How does a small helical protein grip a surface that mixes positive charges, histidines and greasy side chains? Charges need partners, histidine rings can accept both hydrogen bonds and packing, and nonpolar patches need cover. That is the problem posed by this site on CL816_08640, a UPF0102 protein from Legionellales. The structures and binding effects described here all come from computation, not measurement.

Target sequence: MPSPRQDQGYYVEQQAKRFLKKKGFIYLSQHFQCRFGEIDLIMKDGDTLVFVEVRSRQLSSYSNALESISLNKQRKLIKAIHVYLHSHQLPHLTDCRIDIVGKDGSNKLYWIQNALEVQY

Starting binder, 69 residues: MSGKLTKKEKDEIAAKIFEKGLKIDRLFDILIEQLEKEGNKKAAKIAKKAGKLQRKLIRKIIKIAEAMP

The two are predicted to dock like this:
Amino acid sequence: MPSPRQDQGYYVEQQAKRFLKKKGFIYLSQHFQCRFGEIDLIMKDGDTLVFVEVRSRQLSSYSNALESISLNKQRKLIKAIHVYLHSHQLPHLTDCRIDIVGKDGSNKLYWIQNALEVQY
Amino acid sequence: MSGKLTKKEKDEIAAKIFEKGLKIDRLFDILIEQLEKEGNKKAAKIAKKAGKLQRKLIRKIIKIAEAMP
């Protein structure tokens, strides 16, 4: 049975997408997947490519929240970004950054610009 | 199953090669930038050629991963 609860990550992703569009970002893609990792949301801020990690806190304890931002997850995100750049024939030095958008326990969106480094 | 790699182990090795390759790419970019700042055109030209080969290797590891079941 399709329900909002089964698509909760998708719902928060759509909220993040709308929020960033209101900030003037241009939507490019979502749910990019490759063997090495995945990217939730891909946007542009002017000429800068912005890779957005979308987070939800509804199911998290403090332990699960820490695991969701683990070093391994960051490494997978960086790898997926470089596959994306390659797949779109973009230089590996393309002007880009990683932002985090998520929902806290009070159901409010938070936005951390340039939250993670793209480079190793 | 001694001596054979599982699917998971092969995936982990491919990911490690790719990750290390990205680090080497970054080091080439740093080295090239420095050599250009110093005006060492001969070394910079060689480093750029090596960097292009390194980027070709990265593209090949992506293709290897795509060909793995």

The site includes the target's helical K79, H82, V83 and H86, along with R35, F36, H92 and Y120 in loops. The binder meets it with two helices and a short tail. At each step, a script makes changes to the baseline, the best design so far. Every change is in the binder.

Step 1. Should we expect tighter or looser binding after D25E?

Prediction: Tighter. On the binder's first helix, D25 only grazes the target's H92. E25 packs against that ring and hydrogen-bonds to both H86 and H92. Glutamate keeps the charge and adds a methylene, which probably gives it the reach it needs. Although binder I62 loses its packing on the target's H86, D25E joins the baseline.

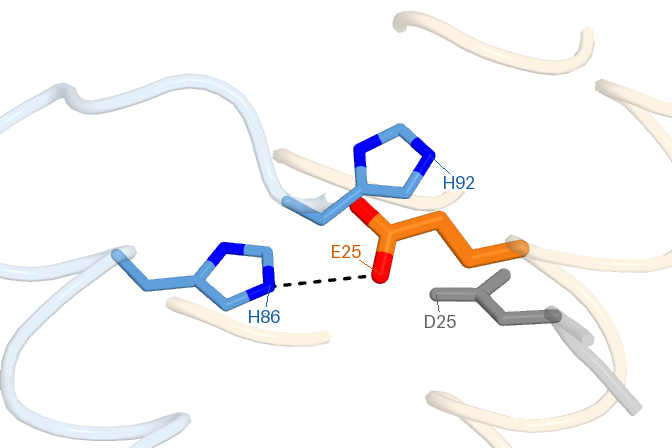
D25E beside the target's H86 and H92, with the old side chain gray, the new one orange and target residues blue. Throughout, dashed lines are the polar contacts of just the one model drawn; the text follows the consensus of the predictions, so the two can differ.

Step 2. Say we engineer E25A, R59W, I62L and P69Y into the binder. Is the forecast a gain, a loss, or no real change in binding?

Prediction: A large loss. No reliable bound arrangement emerges, so there are no new contacts to read. Alanine cannot make E25's hydrogen bonds, and the other changes alter side chains near the target's H86, V83 and R35. Any of them could contribute, and none is kept.

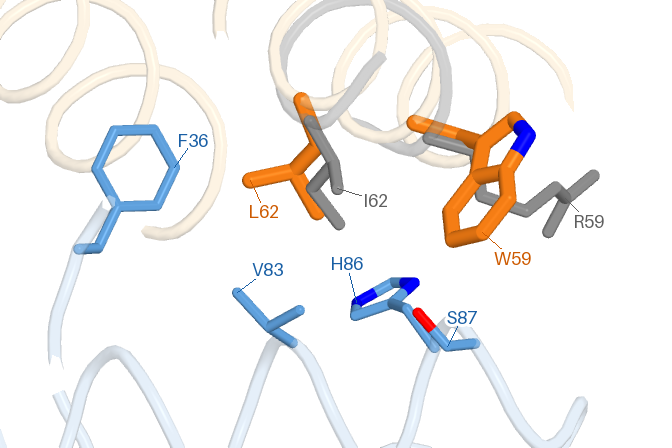
I62L and R59W overlaid on the baseline's pose, with the target's F36, V83, H86 and S87.

Step 3. Would you classify the F18L, P69F variant as likely affinity-enhancing, affinity-reducing, or neutral?

Prediction: Affinity-reducing. On the first helix, F18 lies against the target's F36, K79, H82 and V83, whereas the smaller leucine touches only F36 and K79. In the tail, F69 loses the backbone hydrogen bond that P69 makes with the target's R35. Binder E19 also gives up its salt bridge to the target's K79. Poorer coverage is a plausible cause, but the two changes cannot be separated. The baseline stands.

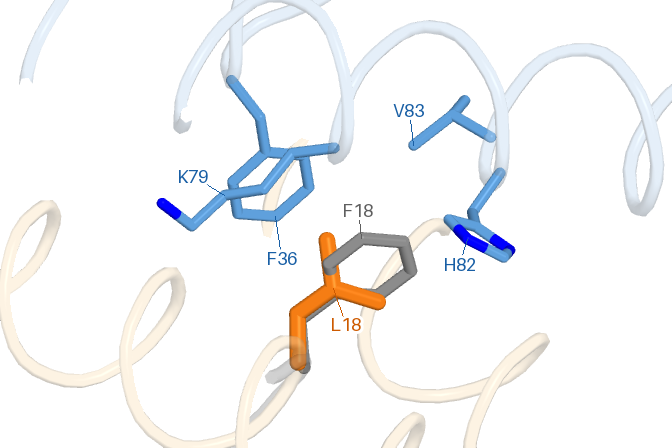
F18L among the target's F36, K79, H82 and V83.

Step 4. Is modelled binding tighter or looser after K7Q and A15E?

Prediction: Tighter. Both sit on the first helix. E15 still packs on the target's F36, as alanine does, and adds a salt bridge to K79. Q7, like K7, scarcely meets the target's R35, but it removes a positive charge near that arginine. Binder E19 also gains a hydrogen bond to the target's Y120. Better charge matching may explain the result, though neither change is tested alone. Both enter the baseline.

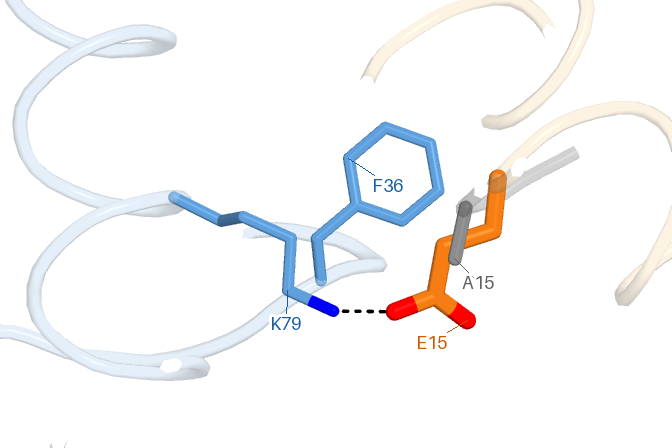
A15E next to the target's F36 and K79.

Step 5. Suppose we introduce E15A, F18L, E25I and E66M. Do you predict gain, loss, or no real change?

Prediction: A large loss. The model cannot settle on a convincing complex. The variant removes the acids that pair with the target's K79 and H86 and shrinks the side chain at 18, while binder E66 has no stable contact to lose. Several supports probably go at once, and the set is dropped.

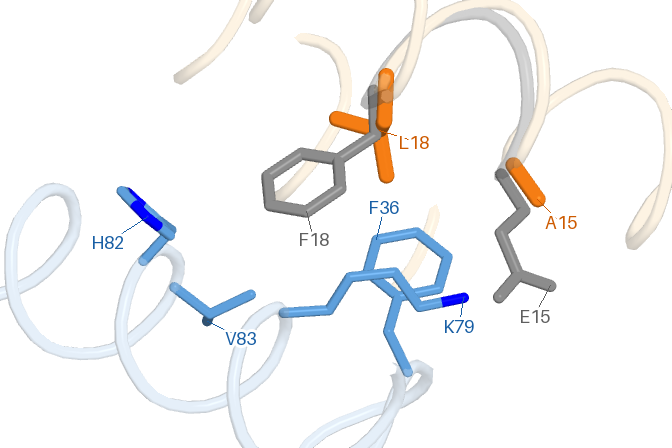
F18L and E15A superimposed on the baseline's pose, with the target's F36, K79, H82 and V83.

Step 6. How would you class G21A in the model: affinity-enhancing, affinity-reducing, or neutral?

Prediction: Neutral. Neither glycine nor alanine at this first-helix position makes lasting contact with the target. Alanine generally favors a helix, and binder E15 gains packing on the target's K79, but no clear benefit follows. G21 stays.

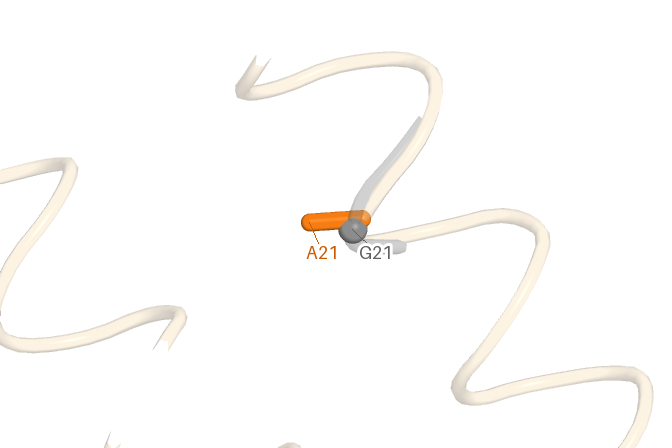
G21A, with no target residue close enough to draw.

Step 7. Tighter or looser predicted binding after E33A?

Prediction: Neither, really. This first-helix position has no persistent partner on the target before or after the change, which probably explains why its charge is dispensable. The baseline keeps E33.

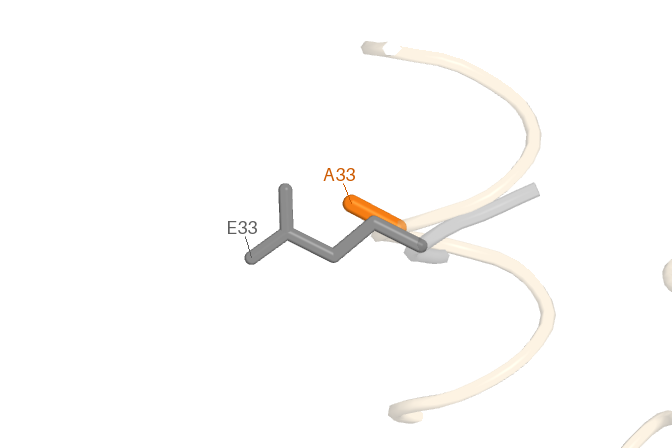
E33A, with no target residue near enough to show.

Step 8. Say we put D11Q into the binder. Expected gain, loss, or no real change?

Prediction: No real change. D11, on the first helix, forms a salt bridge with the target's R35, while neutral glutamine just brushes it. Binder E15 picks up packing on the target's K79. The bridge may be worth little, as is common when water competes for the charges. D11 remains.

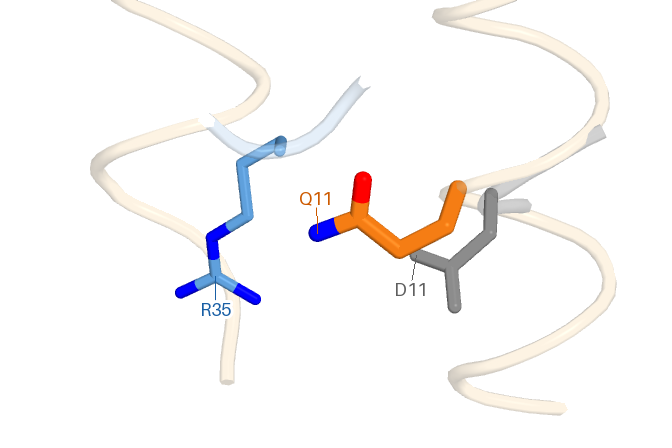
D11Q near the target's R35.

Step 9. Classify E66D by its computed effect: affinity-enhancing, affinity-reducing, or neutral.

Prediction: Neutral. At the end of the second helix, E66 makes no regular contact, and the shorter D66 comes only marginally into touch with the target's R35. Binder E19 loses its hydrogen bond to the target's Y120 without evident cost. The change is not adopted.

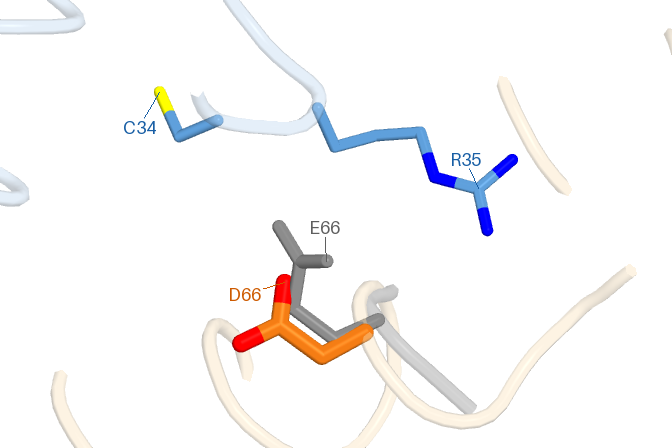
E66D with the target's C34 and R35.

Step 10. Does the model give tighter or looser binding after E25G?

Prediction: Looser. In this baseline, E25 hydrogen-bonds to the target's H86 and packs on H92. Glycine does neither, and it can also make a helix less stable. Binder I62 gains packing on H86, but binder F18, R55 and A65 lose theirs on the target's H82, H86 and R35, respectively. Together with step 1, this suggests that reaching the histidines from position 25 matters. E25 is retained.

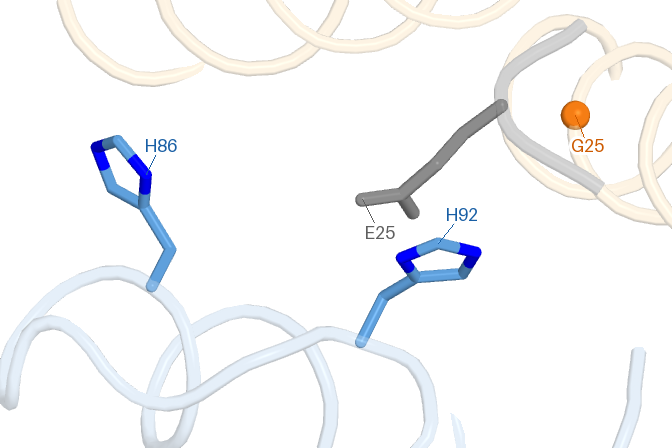
E25G beside the target's H86 and H92.

Step 11. Say we build in E25K and I62V. Should we expect a gain, a loss, or no real change?

Prediction: A large loss. No trustworthy binding geometry is found. Lysine reverses the charge beside the target's H86 and H92 and cannot accept a hydrogen bond as glutamate does. Valine shortens the second-helix side chain that rests on the target's V83. Step 10 makes position 25 a suspect, but I62V may share the blame. Neither is kept.

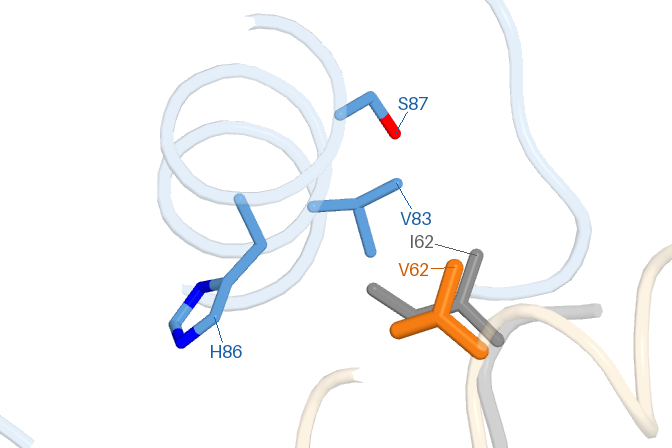
I62V placed on the baseline's pose, with the target's V83, H86 and S87.

Step 12. Are E33A and E66D together predicted to be affinity-enhancing, affinity-reducing, or neutral?

Prediction: Neutral. A33 stays out of contact, like E33, and D66 again only skims the target's R35. The pair behaves as each change does alone, and the baseline holds.

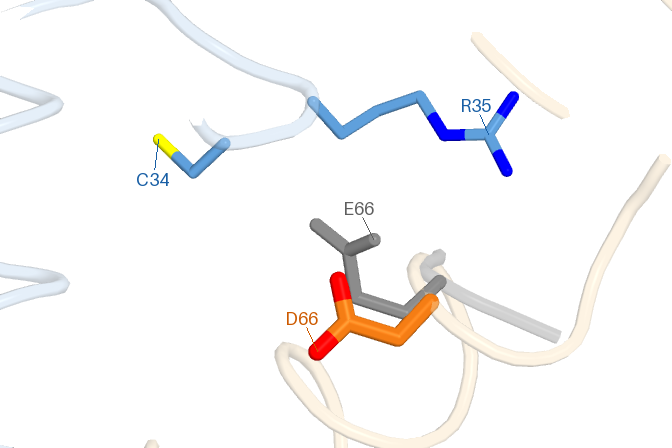
E66D from the paired variant, near the target's C34 and R35.

Step 13. Would you forecast tighter or looser binding after R59S?

Prediction: Looser. On the second helix, R59 packs against the target's H86. Serine hydrogen-bonds to that histidine instead, while binder E25 loses its own bond to it. The small hydroxyl may compete with the glutamate while covering less of the ring. Extra packing from binder E15 and I62 does not make up the difference, so R59 stays.

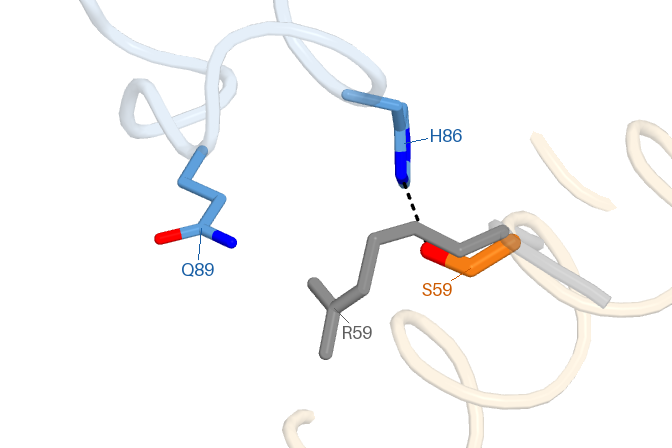
R59S with the target's H86 and Q89.

Step 14. Suppose the binder receives F18M, R26Y, D29L and P69F. Gain, loss, or no real change in modelled binding?

Prediction: A large loss. M18 misses the target's H82 and V83, just as leucine does. On the same helix, Y26 packs on the target's H92, L93 and Y120 but forfeits R26's hydrogen bond to the Y120 backbone. L29 packs on the target's H92 and L93 without D29's hydrogen bond to H92, and F69 trades a backbone bond to the target's R35 for packing. Binder E15, E19 and E25 lose polar links too. The added nonpolar contact apparently cannot repay these losses, and the set is discarded.

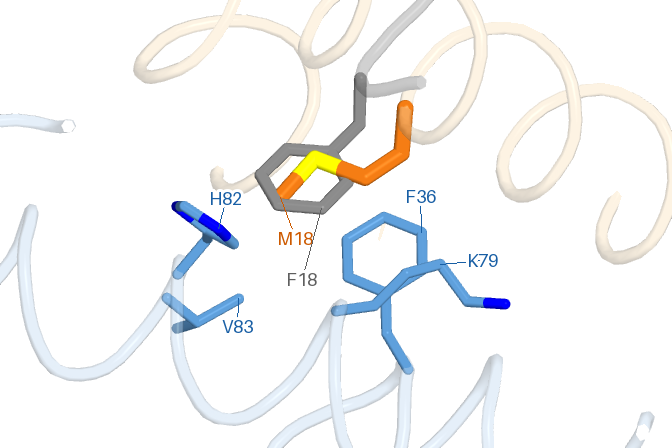
F18M among the target's F36, K79, H82 and V83.

Step 15. Classify the expected effect of Q7D with E15Y: affinity-enhancing, affinity-reducing, or neutral.

Prediction: Strongly affinity-reducing. D7 finds no stable partner, even with the target's R35 nearby. Y15 packs on the target's F36 and K79 and hydrogen-bonds to H82, but the salt bridge to K79 is gone. Binder F18 leaves F36 and K79 and picks up H86, suggesting that the bulky tyrosine shifts the helix. Its role is not isolated, and neither change goes forward.

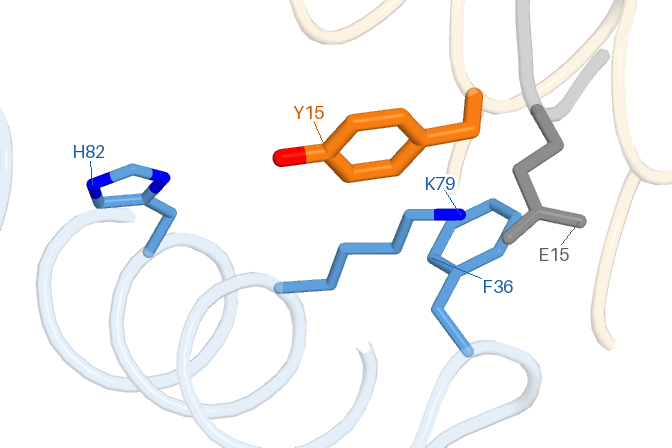
E15Y near the target's F36, K79 and H82.

Step 16. Tighter or looser computed binding after D29F, I30L, G51A and Q54L?

Prediction: Tighter. F29 gives up aspartate's hydrogen bond to the target's H92 but still packs there, now with an aromatic ring. Position 30 on the first helix and positions 51 and 54 on the second have no sustained target contact before or after, though alanine and leucine might steady the helices. Binder R55 gains a hydrogen bond to the backbone of the target's L90. The credit belongs to the group, and all four changes are kept.

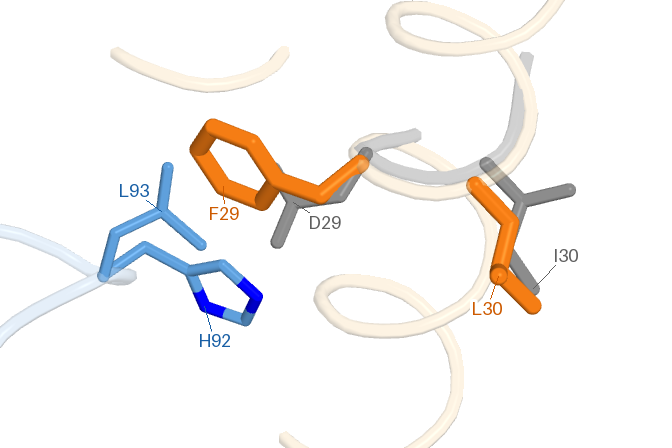
D29F and I30L with the target's H92 and L93.

This last design is the best overall. It carries K7Q, A15E, D25E, D29F, I30L, G51A and Q54L, and it is predicted to bind far better than the start, with a confidently modelled interface.

Final binder: MSGKLTQKEKDEIAEKIFEKGLKIERLFFLLIEQLEKEGNKKAAKIAKKAAKLLRKLIRKIIKIAEAMP

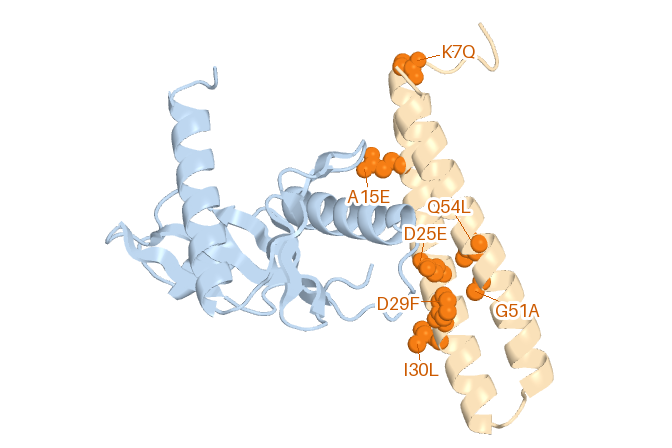
The final complex, with the target pale blue, the binder pale orange and side chains that differ from the start as orange spheres.

What does this target want? The predictions favor a nonpolar center flanked by well-placed acids. Binder F18 spans the target's F36, K79, H82 and V83, supported by binder L22 on H82 and Y120 and binder I62 on V83. Glutamates at binder positions 15 and 19 pair with the target's K79. The clearest evidence is at position 25, where glutamate reaches the target's H86 and H92 and is predicted to outperform both aspartate and glycine. The long R59 side chain is favored over serine against H86. Phenylalanine at 29 and a neutral residue at 7 suit the site, though each is supported only as part of a group.

The predictions argue against removing the acid at 25 or shrinking R59. Less directly, because other changes come along, they disfavor leucine or methionine at 18, tyrosine at 15, and aromatic replacements for P69, whose backbone bonds to the target's R35. The changes tried at binder positions 11, 21, 33 and 66 make little predicted difference.